# Mutational analysis of a minibinder against coiled-coil domain-containing protein 134

The target was coiled-coil domain-containing protein 134 from *Schistocephalus solidus*.

Target sequence: MTNLSKCCFTCFILLQLLLPSCTQVNTLKYNQAMYKAKREEHFVHLMEIAQLDDTTTMIELVTRLIVQLLELLNLHRSALLKATLARPDMAPNDVGAAEAYAMVVENCPFLADLILRFPDSAREVLAPHRSQYNELIAWAFEFTRQSKFPSETDLKLLTLAEQELNLIPRPNTYVNPFADATKHRQLAELREFERRHGKQELRSKLRRPRLTPRTEL

Starting binder sequence: MSDERVDELLRALRNGGLTYKEVLRILYREGGPELVREFKNDPKTKEWVKENPDEVIKFILASPH

Modelled complex:
Amino acid sequence: MTNLSKCCFTCFILLQLLLPSCTQVNTLKYNQAMYKAKREEHFVHLMEIAQLDDTTTMIELVTRLIVQLLELLNLHRSALLKATLARPDMAPNDVGAAEAYAMVVENCPFLADLILRFPDSAREVLAPHRSQYNELIAWAFEFTRQSKFPSETDLKLLTLAEQELNLIPRPNTYVNPFADATKHRQLAELREFERRHGKQELRSKLRRPRLTPRTEL
Amino acid sequence: MSDERVDELLRALRNGGLTYKEVLRILYREGGPELVREFKNDPKTKEWVKENPDEVIKFILASPH
């Protein structure tokens, strides 16, 4: 089951590599199918990052990715504001503005995923320019919400990421699905796994996403 | 996948003769998705990723537009 799902996502990404010189033969306006395809592509990237054996390499890559993603969002925010059409509910007709629109809307759920899976890296990136980045994230996530492209799950990810960063208040029931709170549980799992297996395999296990609310365990 | 082929592709990446996307495209044409997976999982490729995170990030953030 897992291997078949991984192969399907891999084939989708690799099929995209077969069309390197496609000159935008798609004449359709930005739509839900394009949004969903990019979400699936980003999920494959998240899984590949999670499979990196070297924790130092993984954290360095993620930190740089978050920085460059924030820079990308700022660039495209500027393009949208210059086009005098800050209408999140209507994709622009202008080619440059349409690209900026898609880049903002597609990449906000990806950024939310990164914040939730690597909250310490995200906070480290934000710290030197916290006010500027907080403003950018608040704008970009609200723009994306108002676009109506995000699924219900994507909307939850945006809200959880904002709560993780304390951009909005956390409810008493707040739990990060991928929480650093699993750190203590990961240490317990490491001790048990070391009794039965080898240290190398346990490290890959400790990086898996956690979907169960922490407080219920 | 031979060690010589991996070394050749990594030299092209280091020399700037090919981008990461172009290397993956070449491998897909040669042997489909399995060959691409073998290259990505090779320890020498993983070492290159450590040395060149920005090239991998460019691939991740690439816009088809």
């Amino acid at each position: 089951m897992t291997n078949l799902s991984k192969c399907c996502f891999t084939c989708f990404i690799l099929l995209q590599l077969l069309l390197p010189s496609c000159t935008q033969v798609n004449t359709l306006k930005y739509n839900q199918a394009m949004y969903k395809a990019k979400r699936e592509e980003h999920f494959v990237h998240l899984m590949e990052i999670a499979q990196l054996d070297d924790t130092t390499t993984m954290i360095e890559l993620v930190t740089r990715l978050i920085v460059q993603l924030l820079e990308l969002l700022n660039l495209h925010r500027s393009a949208l504001l210059k086009a005098t059409l800050a209408r999140p509910d209507m994709a622009p007709n202008d080619v440059g503005a349409a690209e900026a629109y898609a880049m903002v809307v597609e990449n906000c759920p990806f950024l939310a995923d990164l914040i939730l899976r690597f909250p310490d890296s995200a906070r480290e990136v934000l710290a030197p320019h916290r006010s500027q980045y907080n403003e950018l994230i608040a704008w970009a996530f609200e723009f994306t919400r108002q676009s109506k492209f995000p699924s219900e799950t994507d909307l939850k990810l945006l809200t959880l990421a904002e709560q993780e960063l304390n951009l909005i208040p956390r409810p008493n029931t707040y739990v990060n699905p991928f929480a650093d709170a699993t750190k203590h549980r990961q240490l317990a799992e490491l001790r048990e796994f070391e009794r039965r297996h080898g240290k190398q395999e346990l490290r890959s296990k400790l990086r898996r996403p956690r979907l169960t609310p922490r407080t219920e365990l | 996948m031979s060690d010589e082929r991996v070394d050749e592709l990594l030299r092209a990446l280091r020399n700037g003769g090919l981008t990461y996307k172009e290397v993956l495209r070449i491998l897909y044409r040669e042997g489909g998705p399995e060959l691409v997976r073998e290259f990505k999982n090779d320890p020498k490729t993983k070492e290159w990723v450590k040395e060149n995170p920005d090239e991998v990030i460019k691939f991740i953030l690439a816009s088809p537009h």

All structures and binding effects below were computed, and confirming them would require experiments.

## 1. p.Lys46Asn and p.Leu61Glu

In the starting binder, Lys46 (helix 4) formed a salt bridge with target Asp53, and Leu61 (helix 5) rested against target Leu65, Gln68, Leu69 and Leu72. In the double mutant, predicted binding was greatly diminished. No reliable complex emerged. Breaking the ion pair and placing a carboxylate among leucines could both have contributed.

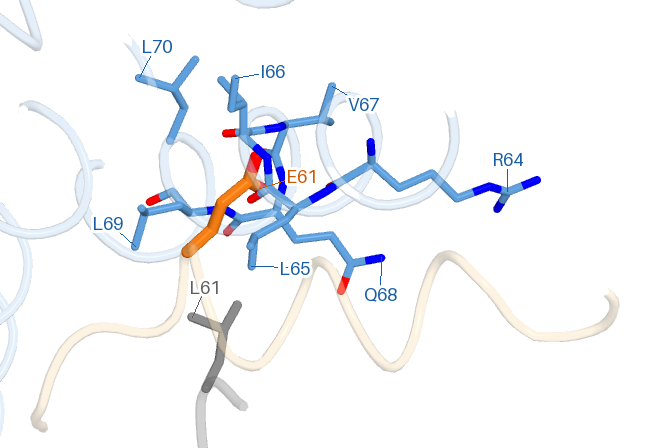
Binder p.Leu61Glu, laid onto the earlier pose near target Leu65, Gln68 and Leu69, with the old side chain gray, the new one orange and target residues blue. Dashes in these pictures mark polar contacts in a single prediction; some don't hold up in repeat predictions, and the text doesn't count them.

## 2. p.Lys50Val

Binder Lys50 (helix 4) lay against target Asp54 and Thr57, pairing its charge with the aspartate. In summary, p.Lys50Val was a predicted setback. The variant could not be placed with confidence; a short, uncharged valine presumably replaced neither the reach nor the charge of lysine.

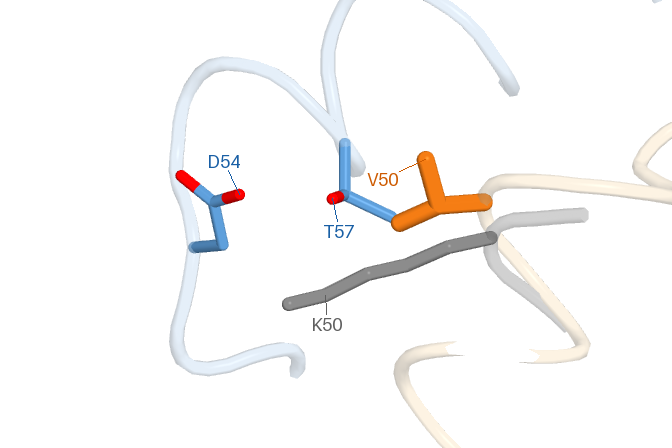
Binder p.Lys50Val with target Asp54 and Thr57.

## 3. p.Pro53Val and p.Leu61Ala

Both mutations fell in binder helix 5, where Pro53 contacted target Arg64 and Leu61 covered the target's leucine-rich patch. Relative to the current lead, still the starting design, the pair greatly weakened the modelled association. The binding geometry was uncertain. Alanine may have left the patch uncovered, although its effect was not separated from that of Val53.

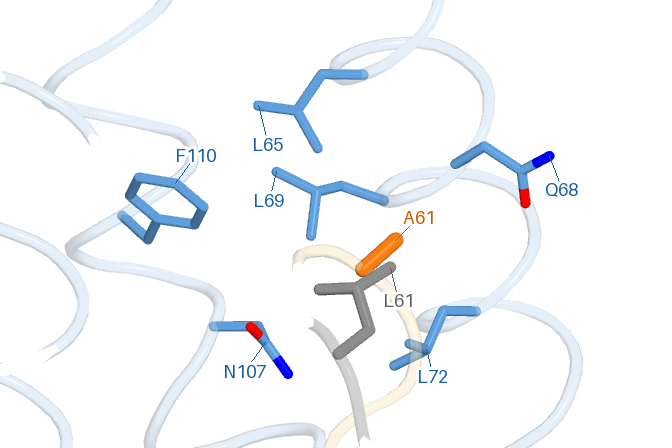
Binder p.Leu61Ala with target Leu65, Gln68, Leu69 and Leu72.

## 4. p.Ile57Val

Binder Ile57 (helix 5) contacted target Leu61, Arg64, Leu65 and Gln68. The prediction flagged p.Ile57Val as probably tighter than the current lead, and it was carried forward.

Val57 kept all these partners except target Leu61. Binder Leu61 gained contact with target Phe110, while binder Asp54 settled against target Arg64 and lost its hydrogen bond to target Gln68. Trimming one carbon may have let the helix seat more favorably.

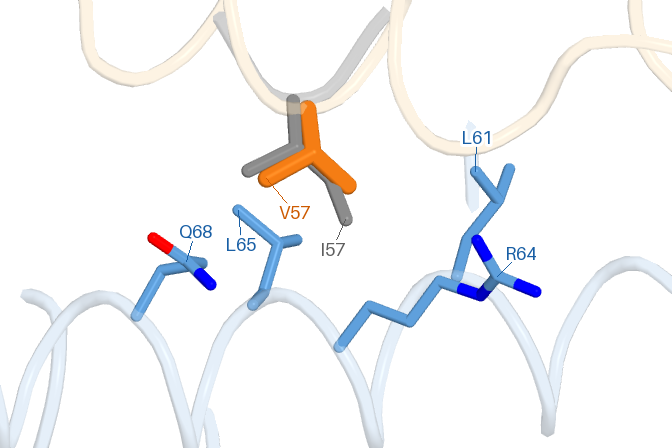
Binder p.Ile57Val with target Leu61, Arg64, Leu65 and Gln68.

## 5. p.Ile60Lys and p.Ser63Val

Binder Ile60 (helix 5) sat against target His45, Leu65 and Phe110, and Ser63, in the following loop, met target Met103. This mutant showed sharply diminished binding in the prediction. No dependable pose was obtained. Charge in a largely nonpolar site was a plausible cause, but Val63 could also have mattered.

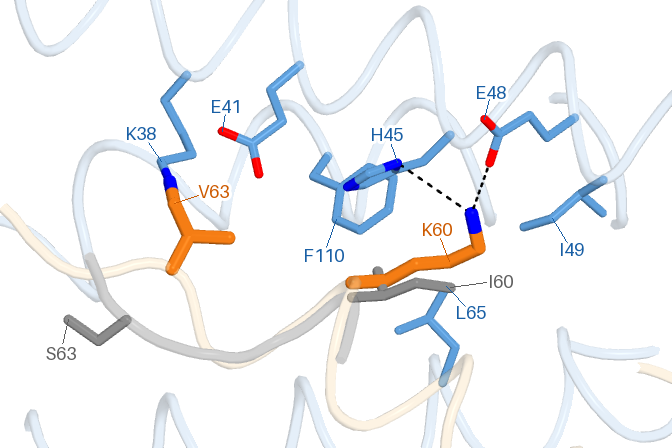
Binder p.Ile60Lys and p.Ser63Val with target Lys38, His45, Leu65 and Phe110.

## 6. p.Ile60Met

This variant changed only binder Ile60, the neighbor of target His45, Leu65 and Phe110. The computed result for p.Ile60Met was a setback. Methionine retained target His45 and Leu65 and reached Ile49, but lost Phe110. In this background, the exchange may not have repaid the cost of ordering a more flexible side chain.

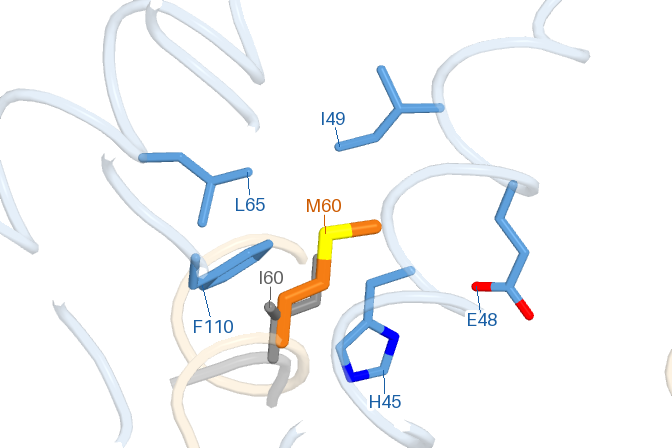
Binder p.Ile60Met with target His45, Ile49, Leu65 and Phe110.

## 7. p.Lys40Leu and p.Leu61Lys

Binder Lys40 (helix 3) made a salt bridge to target Glu48, and binder Leu61 contacted target Leu65, Gln68, Leu69 and Phe110. Compared with the current lead, the mutations severely weakened the predicted association. The complex could not be modelled reliably. The lost ion pair, the new charge at a hydrophobic patch, or both were probably responsible.

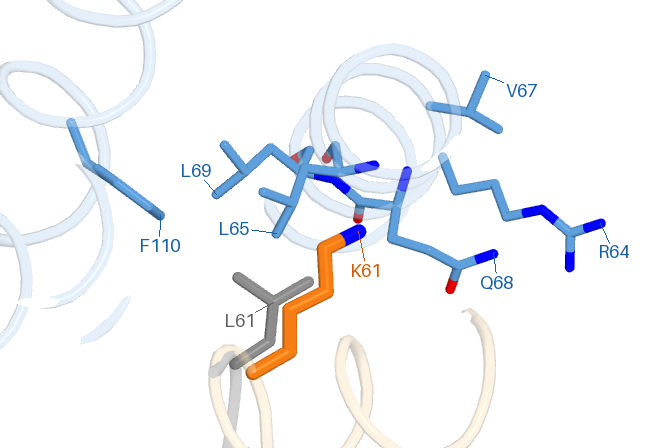
Binder p.Leu61Lys, laid onto the earlier pose near target Leu65, Gln68, Leu69 and Phe110.

## 8. p.Ala62Val

Ala62, in the binder's terminal loop, only grazed target Lys38. The calculation marked p.Ala62Val as probably far looser than the current lead. Valine made the same marginal contact, so the contacts did not explain the loss.

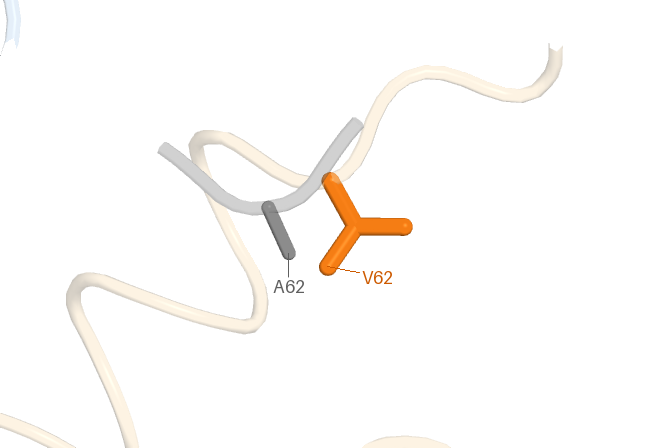
Binder p.Ala62Val, with no target residue near enough to be drawn.

## 9. p.Val49Lys and p.Ile60Leu

Binder Val49 (helix 4) lightly brushed target Thr57 and Leu61, while binder Ile60 engaged target His45, Leu65 and Phe110. For this mutant, computed binding was much diminished. Its placement was unresolved. Lysine may have been poorly tolerated beside target Leu61, or the different branching of leucine may have fitted position 60 badly.

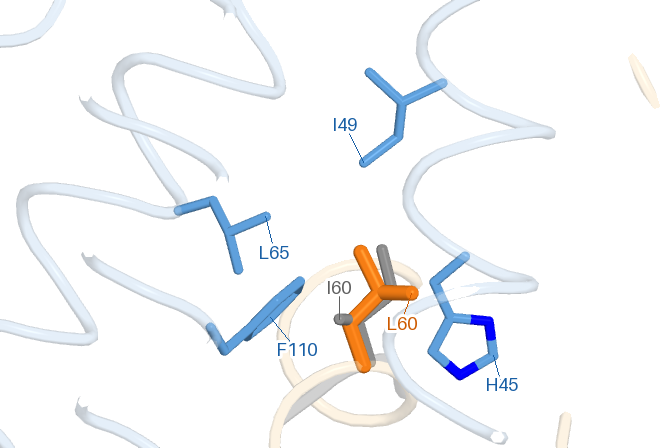
Binder p.Ile60Leu with target His45, Ile49, Leu65 and Phe110.

## 10. p.Pro64Gln

Pro64, in the binder's terminal loop, leaned on target Lys38. Overall, p.Pro64Gln was predicted to be a neutral change, and it was not retained. Glutamine hydrogen-bonded to the same lysine. A peripheral hydrogen bond competes with water and probably offered little more than the packing it replaced.

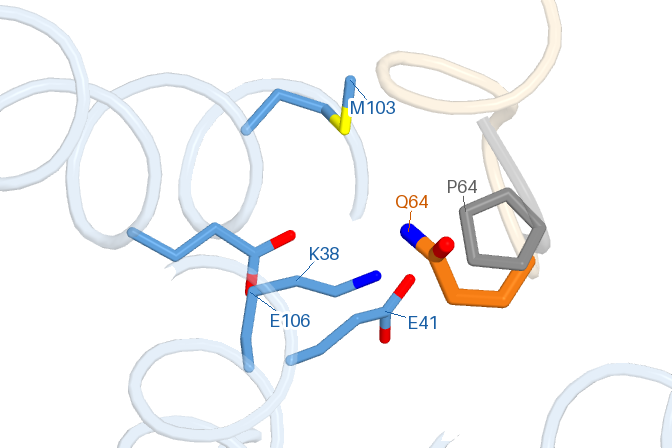
Binder p.Pro64Gln with target Lys38, Glu41, Met103 and Glu106.

## 11. p.Pro53Leu and p.Phe59Tyr

In binder helix 5, Pro53 contacted target Leu61 and Arg64, and Phe59 lay against target His45. Relative to the current lead, the pair strengthened the predicted association, and both mutations were kept.

The pose shifted. Leu53 added target Glu60 to the proline's partners, Tyr59 stayed on target His45, and binder Asp54 lost its packing against target Arg64. The broader nonpolar surface of leucine may have helped, but neither mutation was tested alone.

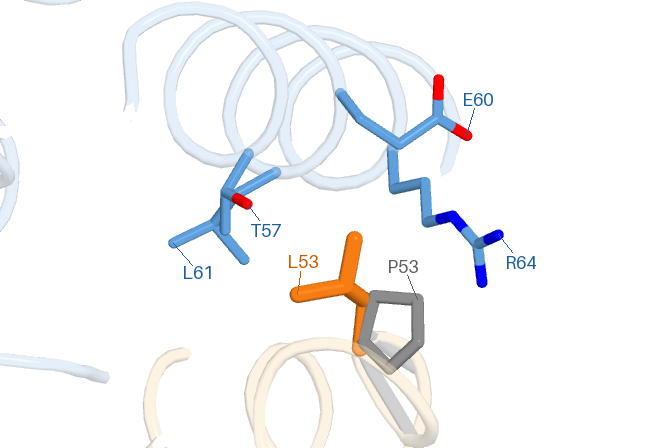
Binder p.Pro53Leu near target Glu60, Leu61 and Arg64, with the old binder laid onto the new pose.

## 12. p.Val49Leu and p.Ile60Lys

Binder Val49 now had no consistent target contact, whereas Ile60 touched target His45, Leu61, Leu65 and Phe110. The variant was flagged as probably much looser than the current lead in the modelled complex.

In a shifted pose, Leu49 skimmed target Leu52 and Thr57. Lys60 contacted target His45, Ile49 and Leu65 and formed a salt bridge with Glu48. Together with variant 5, this suggested that lysine suited the nonpolar site poorly even when paired, although both variants carried a second mutation.

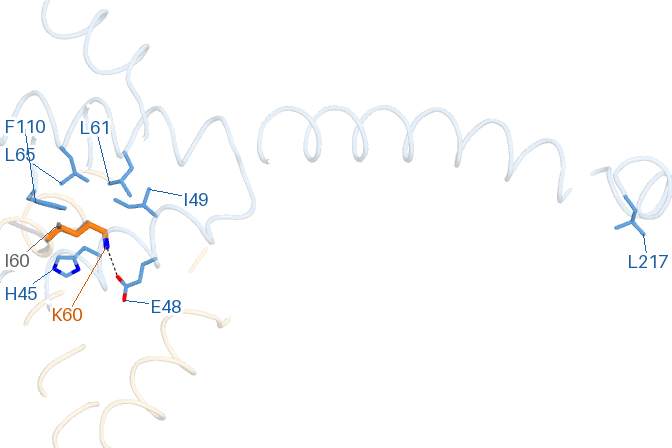
Binder p.Ile60Lys with target His45, Glu48, Ile49, Leu61, Leu65 and Phe110.

## 13. p.Leu53His and p.Leu61Phe

Binder Leu53 contacted target Glu60, Leu61 and Arg64, and binder Leu61 fitted against target Leu65, Gln68, Leu69 and Phe110. The mutant's expected binding was strongly diminished. No trustworthy arrangement was found. Phenylalanine may have been too bulky despite being hydrophobic, and the more polar histidine may have packed less well than leucine.

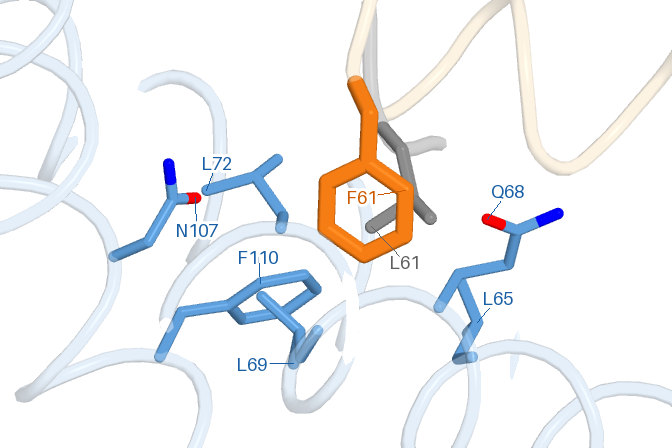
Binder p.Leu61Phe with target Leu65, Gln68, Leu69 and Phe110.

## 14. p.Val56Tyr

Binder Val56 (helix 5) touched target Leu61. In the prediction, p.Val56Tyr amounted to a neutral change, so valine stayed. Tyrosine kept that contact and hydrogen-bonded to target Glu48, but the pose moved and binder Leu61 lost target Phe110. The gain and loss may have cancelled.

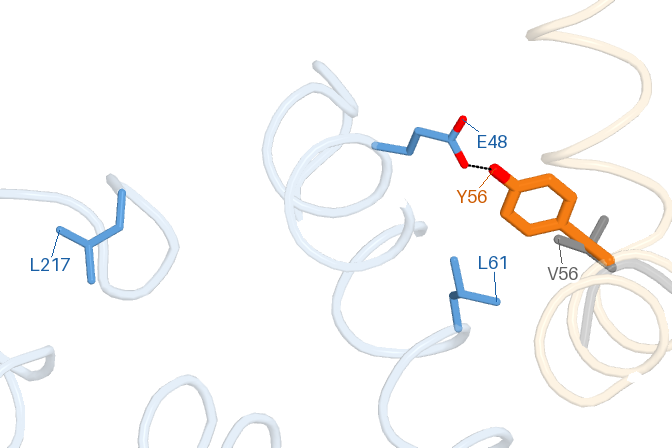
Binder p.Val56Tyr with target Glu48, Leu61 and Leu217.

## 15. p.Asn41Asp and p.Pro64Phe

Binder Asn41 (helix 3) lacked a stable target contact, and Pro64 by now only just reached target Lys38. Against the current lead, the pair left the computed association essentially unaltered and was not adopted.

Asp41 likewise found no steady partner, and Phe64 grazed target Glu99. As the pose shifted, binder Leu24 and Tyr28 gained contact with target Leu17 and Leu14, respectively, and binder Arg25 hydrogen-bonded to the target Leu17 backbone. The contacts left it unclear why these additions brought no benefit.

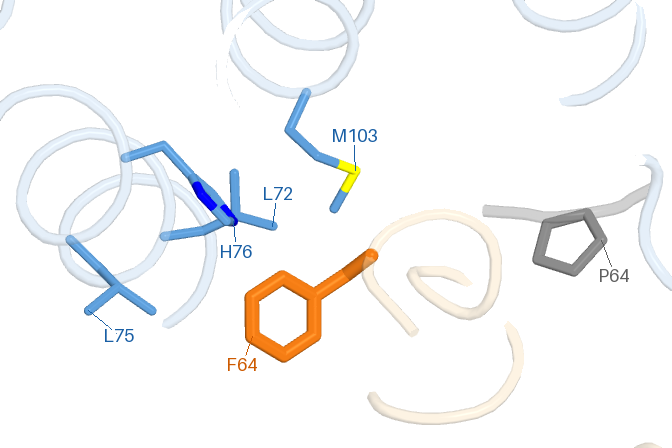
Binder p.Pro64Phe near target Leu72, Leu75, His76 and Met103, with the old binder laid onto the new pose.

## 16. p.Arg37Glu and p.Ile60Met

Binder Arg37 (helix 3) made no persistent target contact, while Ile60 met target His45, Leu61, Leu65 and Phe110. The prediction flagged the pair as probably tighter than the current lead, and both mutations were carried forward.

Glu37 lay against target Thr10 and hydrogen-bonded to it, and Met60 exchanged target Phe110 for Ile49. The pose shifted, and binder Tyr59 gained packing and a hydrogen bond with target Glu48. Because p.Ile60Met alone had been unfavorable in variant 6, the gain probably depended on Glu37, on the Leu53/Tyr59 background, or on both.

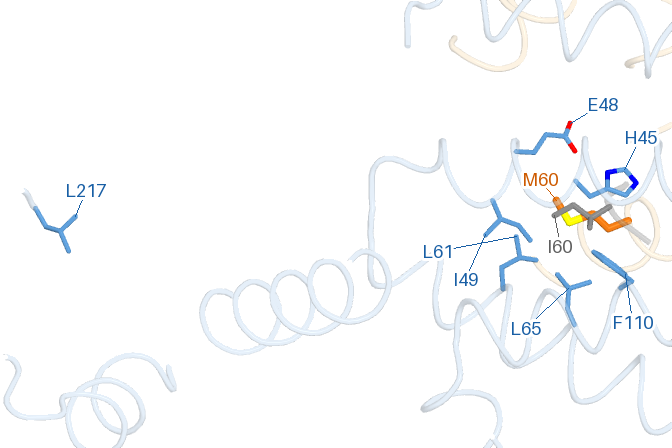
Binder p.Ile60Met with target His45, Glu48, Ile49, Leu61 and Leu65.

## Final design and target preferences

Variant 16 was the best design overall. It carried p.Arg37Glu, p.Pro53Leu, p.Ile57Val, p.Phe59Tyr and p.Ile60Met, had a confidently modelled interface, and was predicted to bind far better than the starting binder.

Final binder sequence: MSDERVDELLRALRNGGLTYKEVLRILYREGGPELVEEFKNDPKTKEWVKENLDEVVKYMLASPH

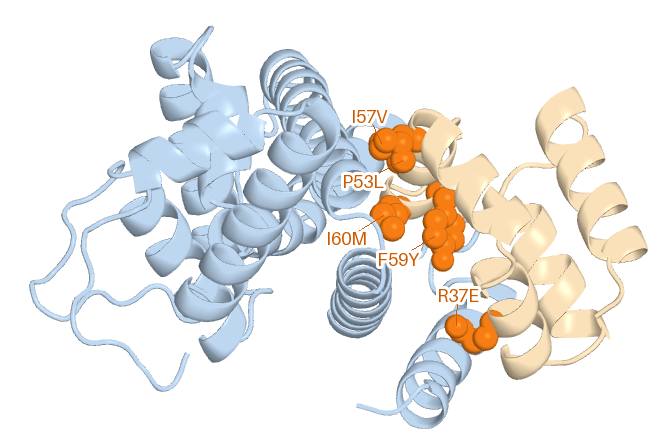
The final complex, with the target pale blue, the binder pale orange and side chains that differ from the start as orange spheres.

The predictions favored a mostly nonpolar face on binder helix 5, set against target His45, Ile49 and the helical stretch from Glu60 to Leu69. On the binder, this meant leucine at 53, compact valines at 56 and 57, an aromatic residue at 59, and isoleucine or methionine at 60, depending on background. Leucine was preferred at binder position 61: every variant with a charged, smaller or aromatic replacement fared far worse, although each included another mutation.

Around this core, the favored model paired binder Lys40, Lys46 and Asp54 with target Glu48, Asp53 and Arg64, respectively, and kept binder Lys50 against target Asp54 and Thr57. At a second patch, binder Tyr28, Arg29, Pro33 and Val36 covered target Cys11, Leu14 and Leu18, with hydrogen bonds from binder Arg25 and Glu37.

The predictions argued against charge at binder positions 60 and 61, removal of the interface lysines, and valine at 62. An added hydrogen bond from position 56 or 64 gave no net predicted advantage.